Tuning a minibinder against a bacterial adenine phosphoribosyltransferase

Target sequence: MAKLLAEDLIRDVPDFPKPGIIFKDIHPVLQVPQAFREVCDLMIEDAKSKGAEVIVGIESRGFIFGVPIALGLDLPFALTRKIGKLPYDKITEEYDLEYGSATIEMHVDAIAPGQRVYVVDDLLATGGTAEAAAKLIERLNGTVCGFGFMVELGFLNGRDRLEKYDICSLINY

Starting binder sequence: GESEEDLIDAFDIDYKGLDIYVLTNPKGEAVFYNAEENKVLFVIDKDGKVADADGFDEIDDEDELFEKILKFLRQ

Folding the sequences together gives this model.
């Protein structure tokens, strides 16, 4: 794939949130419809090639890309959310951290057993949140057929955490 | 020089339901910083290993903590 429009649109914002750093701002990608569509179309093609039957977006920025991907494939869209945000019956996955614990949840009926699920987020860092989402899906007897990320922070080795899964990432840092 | 090696990039991410900044240098070291709570969650050292935020926990002053983060990433 040639260089993406999105890669040139990620904006350097000096001294945010504090002096001495350069914030990498992805919002201009969303503001340029051609670039936004290009990102979504690449993930649509990837999800289709992997036989996706459900798109799962990881809260909250994964919804930005997960919704257009689901609509583009005419597929159901399901969410993961922080604990306490979903109504109705849900399952939860809790991870212990050096910094306390974090919990995400998914509806018990989001995934039917045997369904192939494509999981979407905006950025792959250490892979912890993506791994938690995969565990929820597998507990519902779904199969994670792939992950789609717009940006990957390769130096954080999130791919190693997710090595048993197929991963599509479009822009590497 | 001090120019490229002093560059510190920031990304905002959702990390297990928390909104945090990943602050990183070209050597691949990183600090995972919760600005809302003024806390470092953990760091990634030059060998790619996760390390505790020990040297950062005792600093309540926001500017002092951030200067220590910059010193860590610029060393």
């Amino acid at each position: 794939m040639a260089k993406l429009l999105a890669e040139d649109l990620i904006r350097d914002v000096p001294d945010f949130p504090k002096p001495g750093i350069i914030f990498k701002d992805i919002h201009p990608v969303l503001q340029v419809p051609q670039a936004f569509r290009e990102v979504c179309d690449l993930m649509i093609e990837d999800a289709k090639s992997k036989g996706a039957e459900v798109i799962v977006g990881i809260e909250s920025r994964g919804f930005i890309f997960g919704v257009p991907i689901a609509l583009g494939l005419d597929l159901p869209f399901a969410l993961t959310r922080k604990i306490g945000k979903l109504p109705y019956d849900k399952i939860t996955e809790e991870y212990d951290l050096e910094y306390g614990s974090a919990t995400i949840e998914m509806h018990v009926d989001a995934i039917a057993p045997g369904q192939r699920v494509y999981v979407v987020d905006d950025l792959l860092a250490t892979g912890g949140t993506a791994e938690a989402a995969a565990k929820l899906i597998e507990r519902l007897n779904g199969t994670v057929c792939g992950f789609g990320f717009m940006v990957e922070l390769g130096f954080l080795n999130g791919r190693d955490r997710l090595e048993k899964y197929d991963i599509c990432s479009l822009i590497n840092y | 020089g001090e120019s490229e090696e002093d560059l510190i990039d920031a990304f905002d991410i959702d990390y297990k339901g928390l909104d945090i900044y990943v602050l990183t240098n070209p050597k691949g070291e990183a600090v995972f910083y919760n600005a809302e709570e003024n806390k470092v969650l953990f760091v990634i050292d030059k060998d790619g290993k996760v390390a505790d935020a020990d040297g950062f926990d005792e600093i309540d002053d926001e500017d002092e903590l951030f200067e220590k983060i910059l010193k860590f990433l610029r060393q």

The target is a bacterial adenine phosphoribosyltransferase, an enzyme that recycles adenine into AMP. In the starting model, the 75-residue binder lays its first strand alongside the target strand running from Ile22 to Lys24, and the backbones hydrogen bond. Around this pairing, the binder meets the target's loop from Pro17 to Ile21, the charged Arg61, a hydrophobic patch of Leu153, Phe155 and Leu156, and another loop carrying Leu97 and Tyr99.

All structures and outcomes here are computed predictions, with no experiment to confirm them. Each design adds a mutation, chosen by a script, to the current lead, meaning the best design so far, and is compared with it.

Design 1. G28H adds a side chain in the binder's third strand, where Gly28 only grazes the target's Phe155. The modelled interface improves, and this design becomes the current lead. His28 rests against Phe155, and elsewhere the binder's Leu70 gains contact with the target's Gly20. The histidine ring probably helps by covering aromatic surface that glycine leaves exposed.

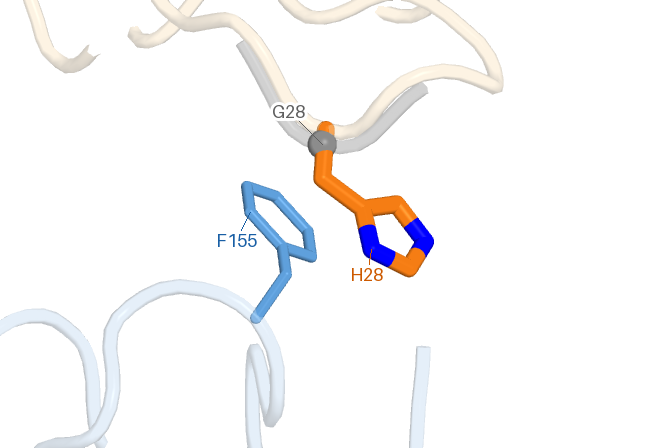
G28H beside the target's Phe155, with the old residue in gray, the new side chain in orange and the target in blue. These views use one predicted model apiece and draw its polar contacts as dashes; the text counts only contacts that most of the models share.

Design 2. D9Y replaces Asp9 in the binder's first strand, which lies against the target's Lys24 and forms a salt bridge with it. The modelled interface deteriorates sharply, and the mutation is dropped. The binder can no longer be placed reliably, so the contacts of Tyr9 are unknown. Losing the charge pair is a plausible cause, as is crowding next to the paired strands.

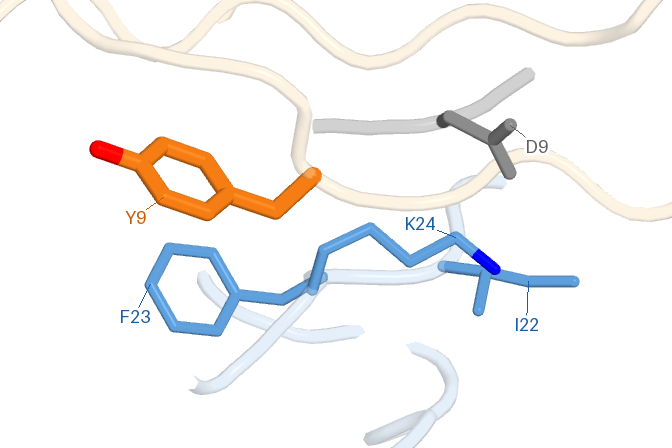
D9Y laid onto the earlier design's pose, with the target's Ile22, Phe23 and Lys24.

Design 3. G17Y puts an aromatic ring into a binder loop, where the backbone of Gly17 hydrogen bonds to the target's Lys82. The result is a large deterioration of the modelled interface, so Gly17 stays. There is no trustworthy pose to inspect. The loop may need a backbone shape that glycine adopts easily, or it may lack room for tyrosine.

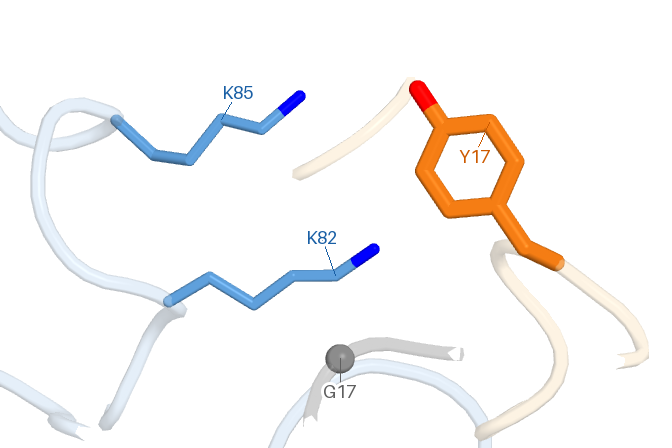
G17Y laid onto the earlier design's pose, near the target's Lys82 and Lys85.

Design 4. F32I changes Phe32 in the binder's third strand, whose ring sits on the target's Thr126 and Leu156. The modelled interface deteriorates, and the current lead stands. Ile32 only brushes the target's Tyr99 and Leu156. Contacts gained elsewhere, including the binder's Val22 against the target's Leu153 and Leu156, do not compensate. Isoleucine is hydrophobic too, but it seems too short to fill the ring's place.

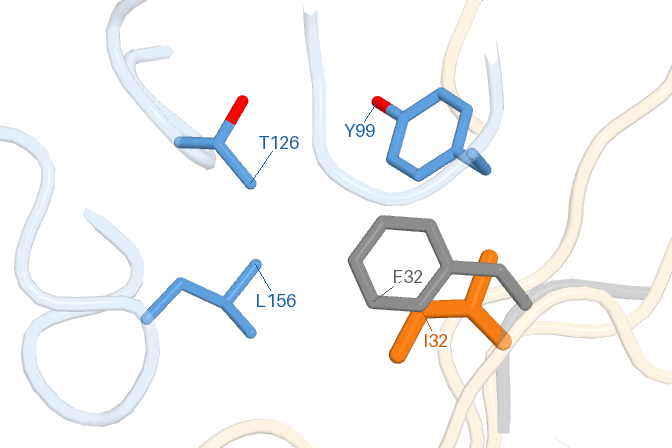
F32I with the target's Tyr99, Thr126 and Leu156.

Design 5. L41W enlarges Leu41, a residue in the binder's fourth strand that makes only light contact with the target's Tyr99 in the current lead. Leucine is retained, because the modelled interface deteriorates. Trp41 does settle against Tyr99, so the contacts do not explain the loss.

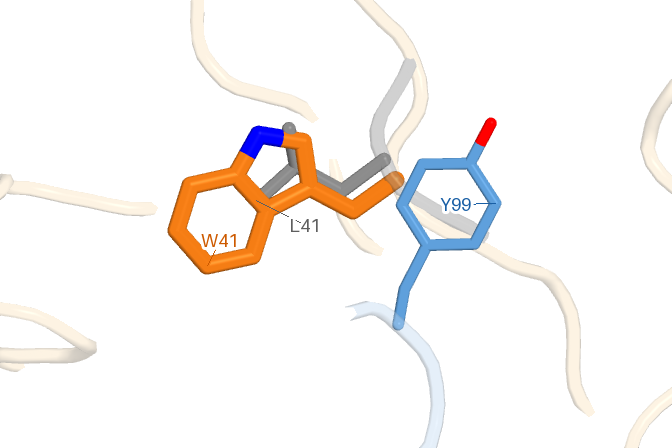
L41W next to the target's Tyr99.

Design 6. I8E introduces a charge in the binder's first strand, where Ile8 leans on the target's Ile21 and pairs its backbone with the target's Ile22. The modelled interface deteriorates badly, and Ile8 is kept. Glu8 preserves the backbone hydrogen bond but loses the packing on Ile21. Among other shifts, the salt bridge from the binder's Asp9 to the target's Lys24 disappears. The strand pairing appears to need support from a hydrophobic side chain here.

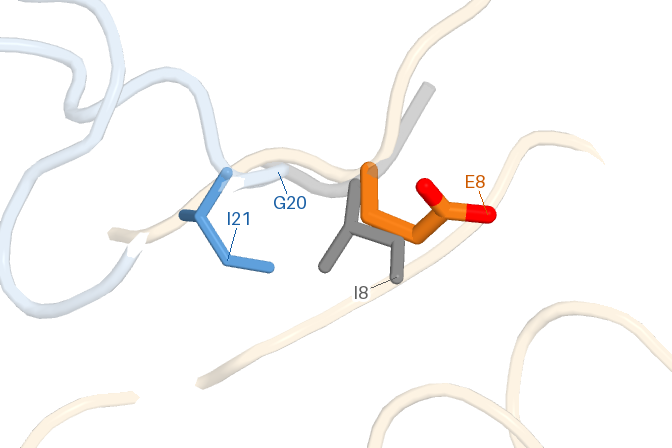
I8E beside the target's Gly20 and Ile21.

Design 7. A10E alters the middle of the same binder strand. Ala10 makes backbone hydrogen bonds with the target's Ile22 and Lys24 and nestles against Phe23 between them. A steep deterioration of the modelled interface rules the mutation out. Glu10 keeps those contacts and also reaches the target's Ile21, but its surroundings rearrange, and the binder's Tyr21 loses the target's Pro17. A longer, charged side chain is probably hard to accommodate in this tight, nonpolar spot.

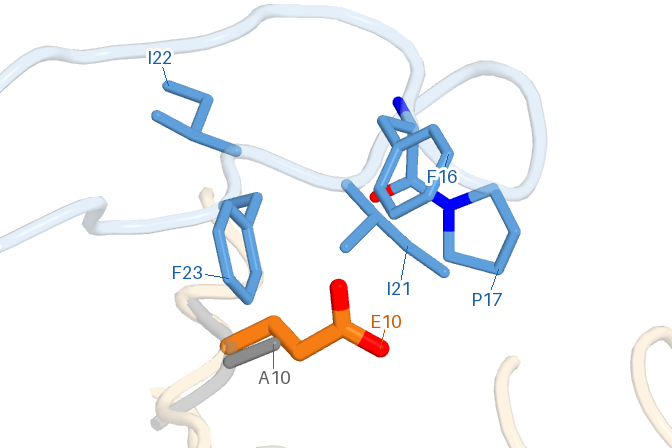
A10E among the target's Phe16, Pro17, Ile21, Ile22 and Phe23.

Design 8. D14T removes a negative charge from the binder's first strand, where Asp14 skims the target's Glu59, Ser60 and Arg61. The modelled interface is essentially unchanged, and the mutation is not carried forward. Thr14 retains only a faint contact with Glu59. Neither side chain engages the target closely, which may be why the exchange matters so little.

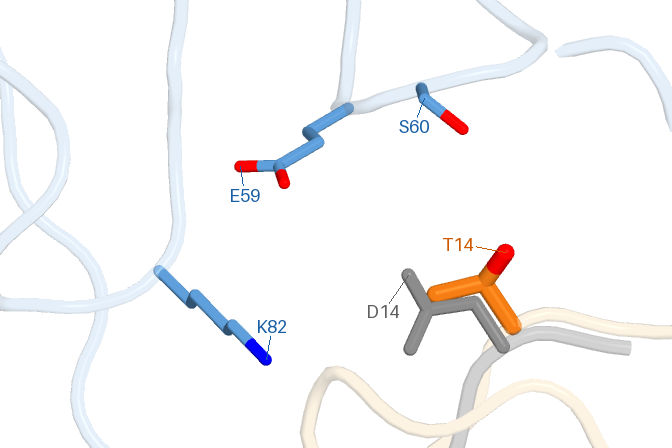
D14T near the target's Glu59, Ser60 and Lys82.

Design 9. F11L trims the binder's Phe11, a first-strand residue in contact with the target's Lys24, Leu153 and Tyr173. With leucine the modelled interface deteriorates, so phenylalanine stays. Leu11 touches the same residues, while the binder's Asp9 trades its salt bridge with Lys24 for a hydrogen bond to Tyr173. The broader ring may fill this space better and help hold Lys24 where Asp9 can reach it.

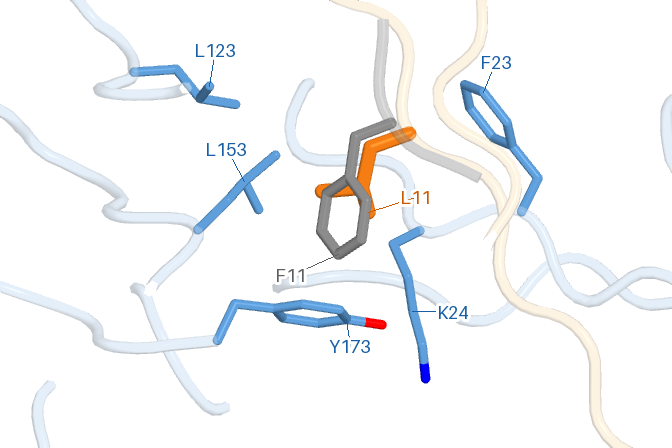
F11L with the target's Phe23, Lys24, Leu123, Leu153 and Tyr173.

Design 10. A10F returns to the binder's Ala10, which sits on the target's Phe23 within the strand pairing, this time with a large nonpolar side chain. The modelled interface deteriorates severely, and Ala10 remains. Phe10 keeps the backbone hydrogen bonds and touches the target's Phe16, Pro17, Ile21 and Phe23, but the binder's Tyr21 loses its hold on Phe23. Since both glutamate and phenylalanine do harm and both disturb Tyr21, size is the likely common problem.

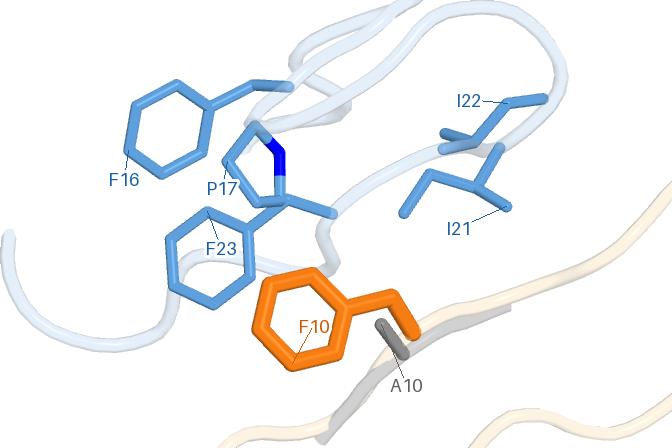
A10F among the target's Phe16, Pro17, Ile21, Ile22 and Phe23.

Design 11. Y33F takes the hydroxyl off Tyr33 in the binder's third strand, a residue just within reach of the target's Lys18. The modelled interface holds steady, leaving the current lead in place. Phe33 now lies against Lys18, while the binder's Glu62 stops packing on that lysine. The gain and the loss may simply cancel.

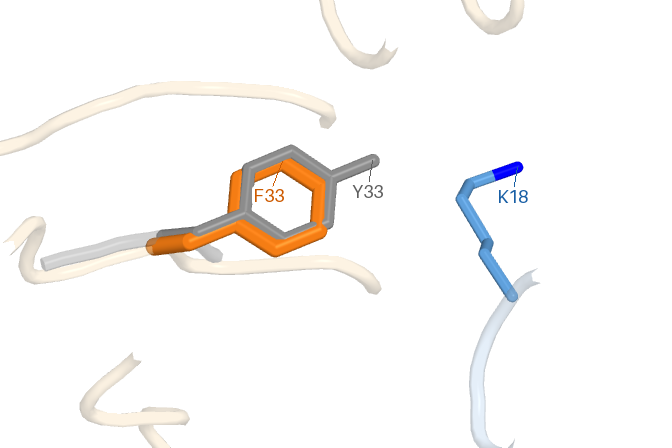
Y33F next to the target's Lys18.

Design 12. K16R exchanges one positive residue for another in a binder loop, where Lys16 lies along the target's Leu97, Ser101 and Ala102. There is no appreciable change in the modelled interface, and arginine is not adopted. Arg16 keeps those contacts, extends to the target's Tyr99 and Gly100, and hydrogen bonds to the backbone of Ser101. These additions may be worth little once the cost of ordering a long, flexible side chain is paid.

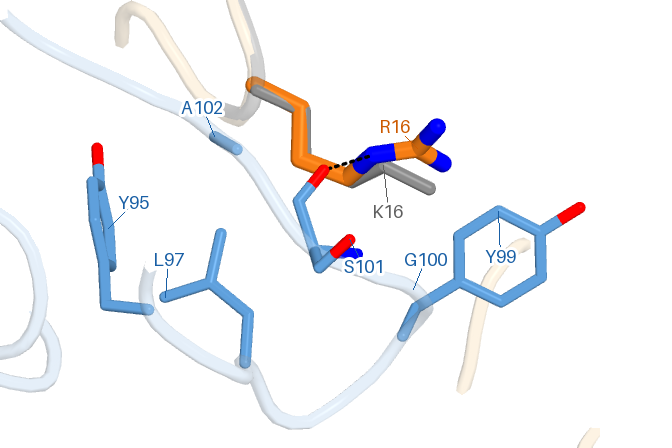
K16R with the target's Tyr95, Leu97, Tyr99, Gly100, Ser101 and Ala102.

Design 13. K16G removes that same binder side chain from its place against the target's Leu97, Ser101 and Ala102. The modelled interface improves, making G28H+K16G the current lead. Gly16 has only glancing contact with the target's Tyr95, Leu97, Ala102 and Thr129, so direct packing does not account for the gain. Lysine and arginine perform alike, which suggests that shedding their bulk or charge, or giving the backbone more freedom, lets the loop sit more comfortably.

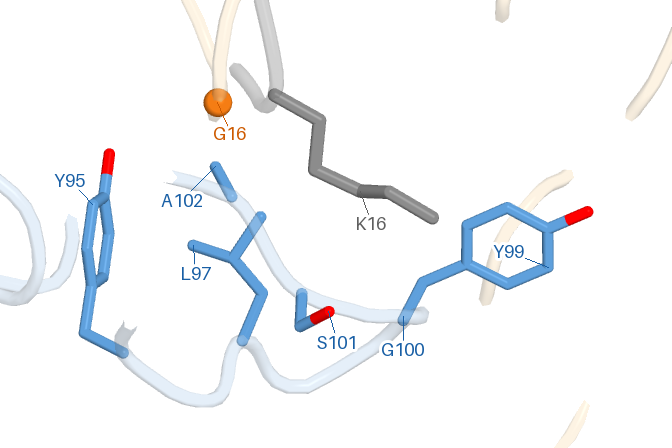
K16G with the target's Tyr95, Leu97, Tyr99, Gly100, Ser101 and Ala102.

Design 14. A51L adds hydrophobic bulk in the binder's fifth strand, where Ala51 has no consistent contact with the target. The modelled interface stays much as it was, and so Ala51 is retained. Leu51 finds no lasting partner either, presumably because this position lies outside the contact surface.

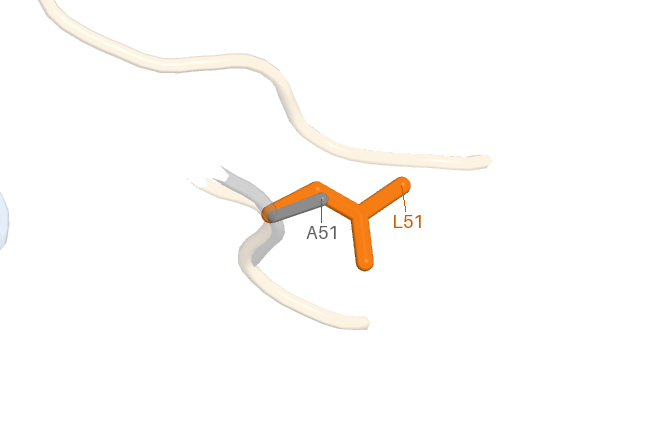
A51L in the binder, with no target residue close enough to be drawn.

Design 15. F66W places a larger ring on the binder's helix, where Phe66 rests on the target's Lys18 and Ile21. The modelled interface neither improves nor deteriorates noticeably, and the current lead stands. Trp66 keeps both partners and hydrogen bonds to the backbone of the target's Pro19, but the binder's Asp63 loses its salt bridge with Lys18. Either ring seems to fit, with one polar interaction perhaps offsetting the other.

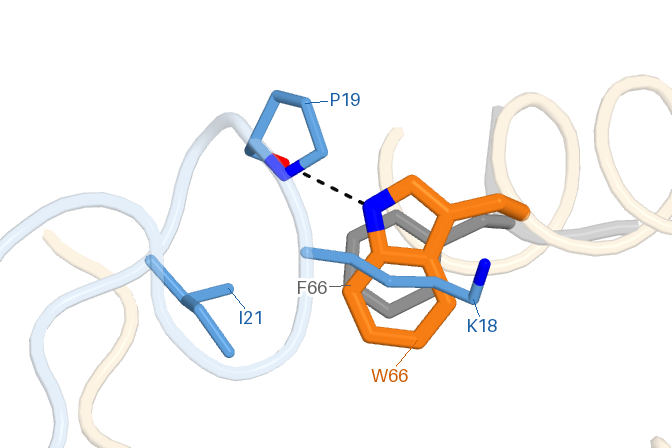
F66W beside the target's Lys18, Pro19 and Ile21.

Design 16. I13V shortens Ile13, which extends from the binder's first strand to the target's Leu123. The modelled interface comes out about level, and Ile13 stays. Val13 makes only marginal contact with the target's Arg61, Leu123, Ala125 and Leu153. Close packing on Leu123 apparently matters little, at least for so modest a change.

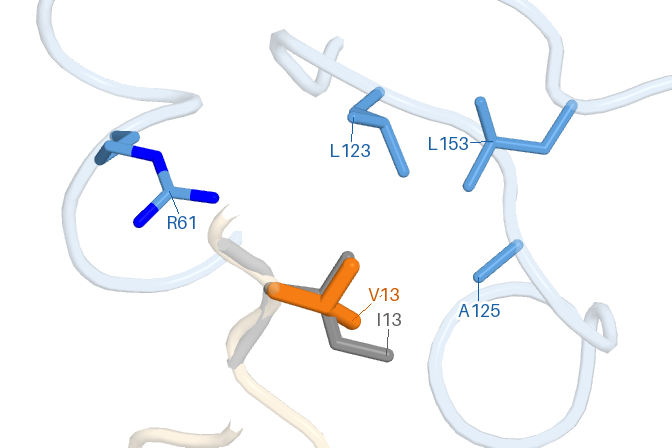
I13V with the target's Arg61, Leu123, Ala125 and Leu153.

Design 17. Y21R puts a positive charge in the binder's second strand, where the ring of Tyr21 lies against the target's Pro17 and Phe23. The modelled interface deteriorates greatly, and the mutation is discarded. Arg21 still reaches Pro17 but loses Phe23. The salt bridges from the binder's Asp9 and Asp12 to the target's Lys24 and Arg61, respectively, also vanish. Losing the aromatic contact probably unsettles the neighboring strand, and another positive charge may be unwelcome near those basic target residues.

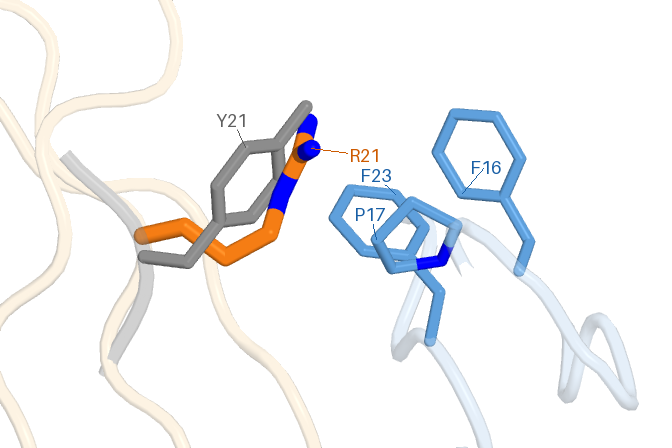
Y21R beside the target's Phe16, Pro17 and Phe23.

Design 18. D52S removes a charge from a binder loop, at an aspartate that makes no persistent contact with the target. This leaves the modelled interface about the same, and the current lead is kept. Ser52 likewise has no regular partner on the target, the likely reason for the lack of effect.

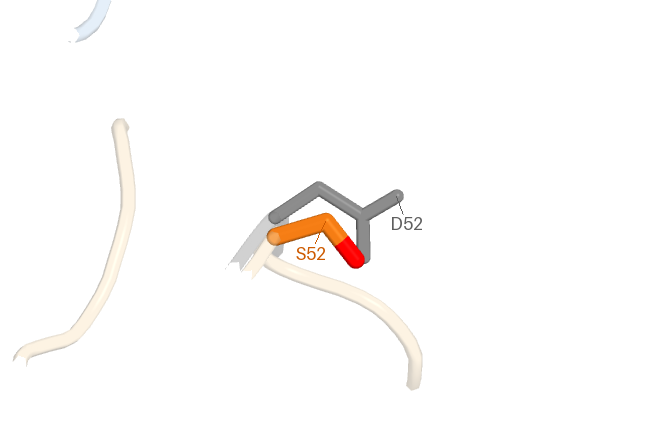
D52S in the binder, with no target residue near enough to be shown.

The best design overall is design 13, G28H+K16G. Its modelled interface is confidently predicted and greatly improved over that of the starting binder.

Final binder sequence: GESEEDLIDAFDIDYGGLDIYVLTNPKHEAVFYNAEENKVLFVIDKDGKVADADGFDEIDDEDELFEKILKFLRQ

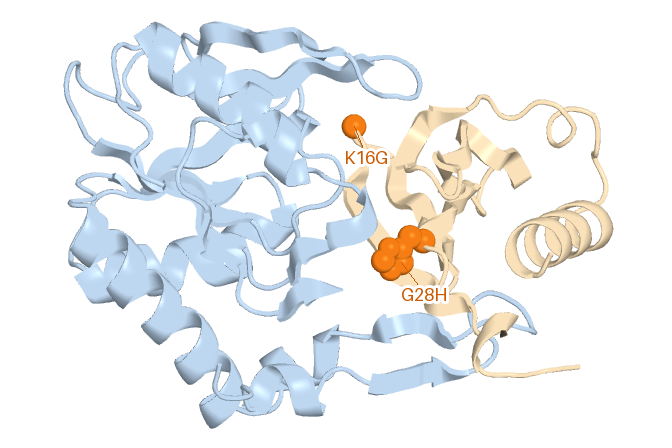
The whole final complex, with the target in pale blue, the binder in pale orange and the G28H+K16G changes as orange spheres.

What does this target want from a binder? The predictions favor a strand that pairs with the target's Ile22 to Lys24 and carries well-matched side chains. On the binder, that means hydrophobic Ile8 against the target's Ile21, acidic Asp9 by its Lys24, small Ala10 over its Phe23, and aromatic Phe11 toward its Leu153 and Tyr173. The binder's Asp12 adds a salt bridge to the target's Arg61, though no mutation tests it directly.

Around that strand, the predictions favor rings at particular binder positions: Tyr21 on the target's Pro17 and Phe23, Phe32 on its Thr126 and Leu156, and His28 on its Phe155. Binder position 66 accepts either phenylalanine or tryptophan. In the binder loop, glycine does better than lysine or arginine at position 16, and far better than tyrosine at position 17.

The models argue against enlarging the binder's Ala10, replacing Ile8 with glutamate or Tyr21 with arginine, giving up Asp9 for a bulky neutral residue, and shrinking Phe11 or Phe32 to an aliphatic side chain. They also caution against adding contacts for their own sake. Phenylalanine at binder position 10 and tryptophan at position 41 both touch more of the target, yet the modelled interface deteriorates, while glycine at position 16 touches less and improves it.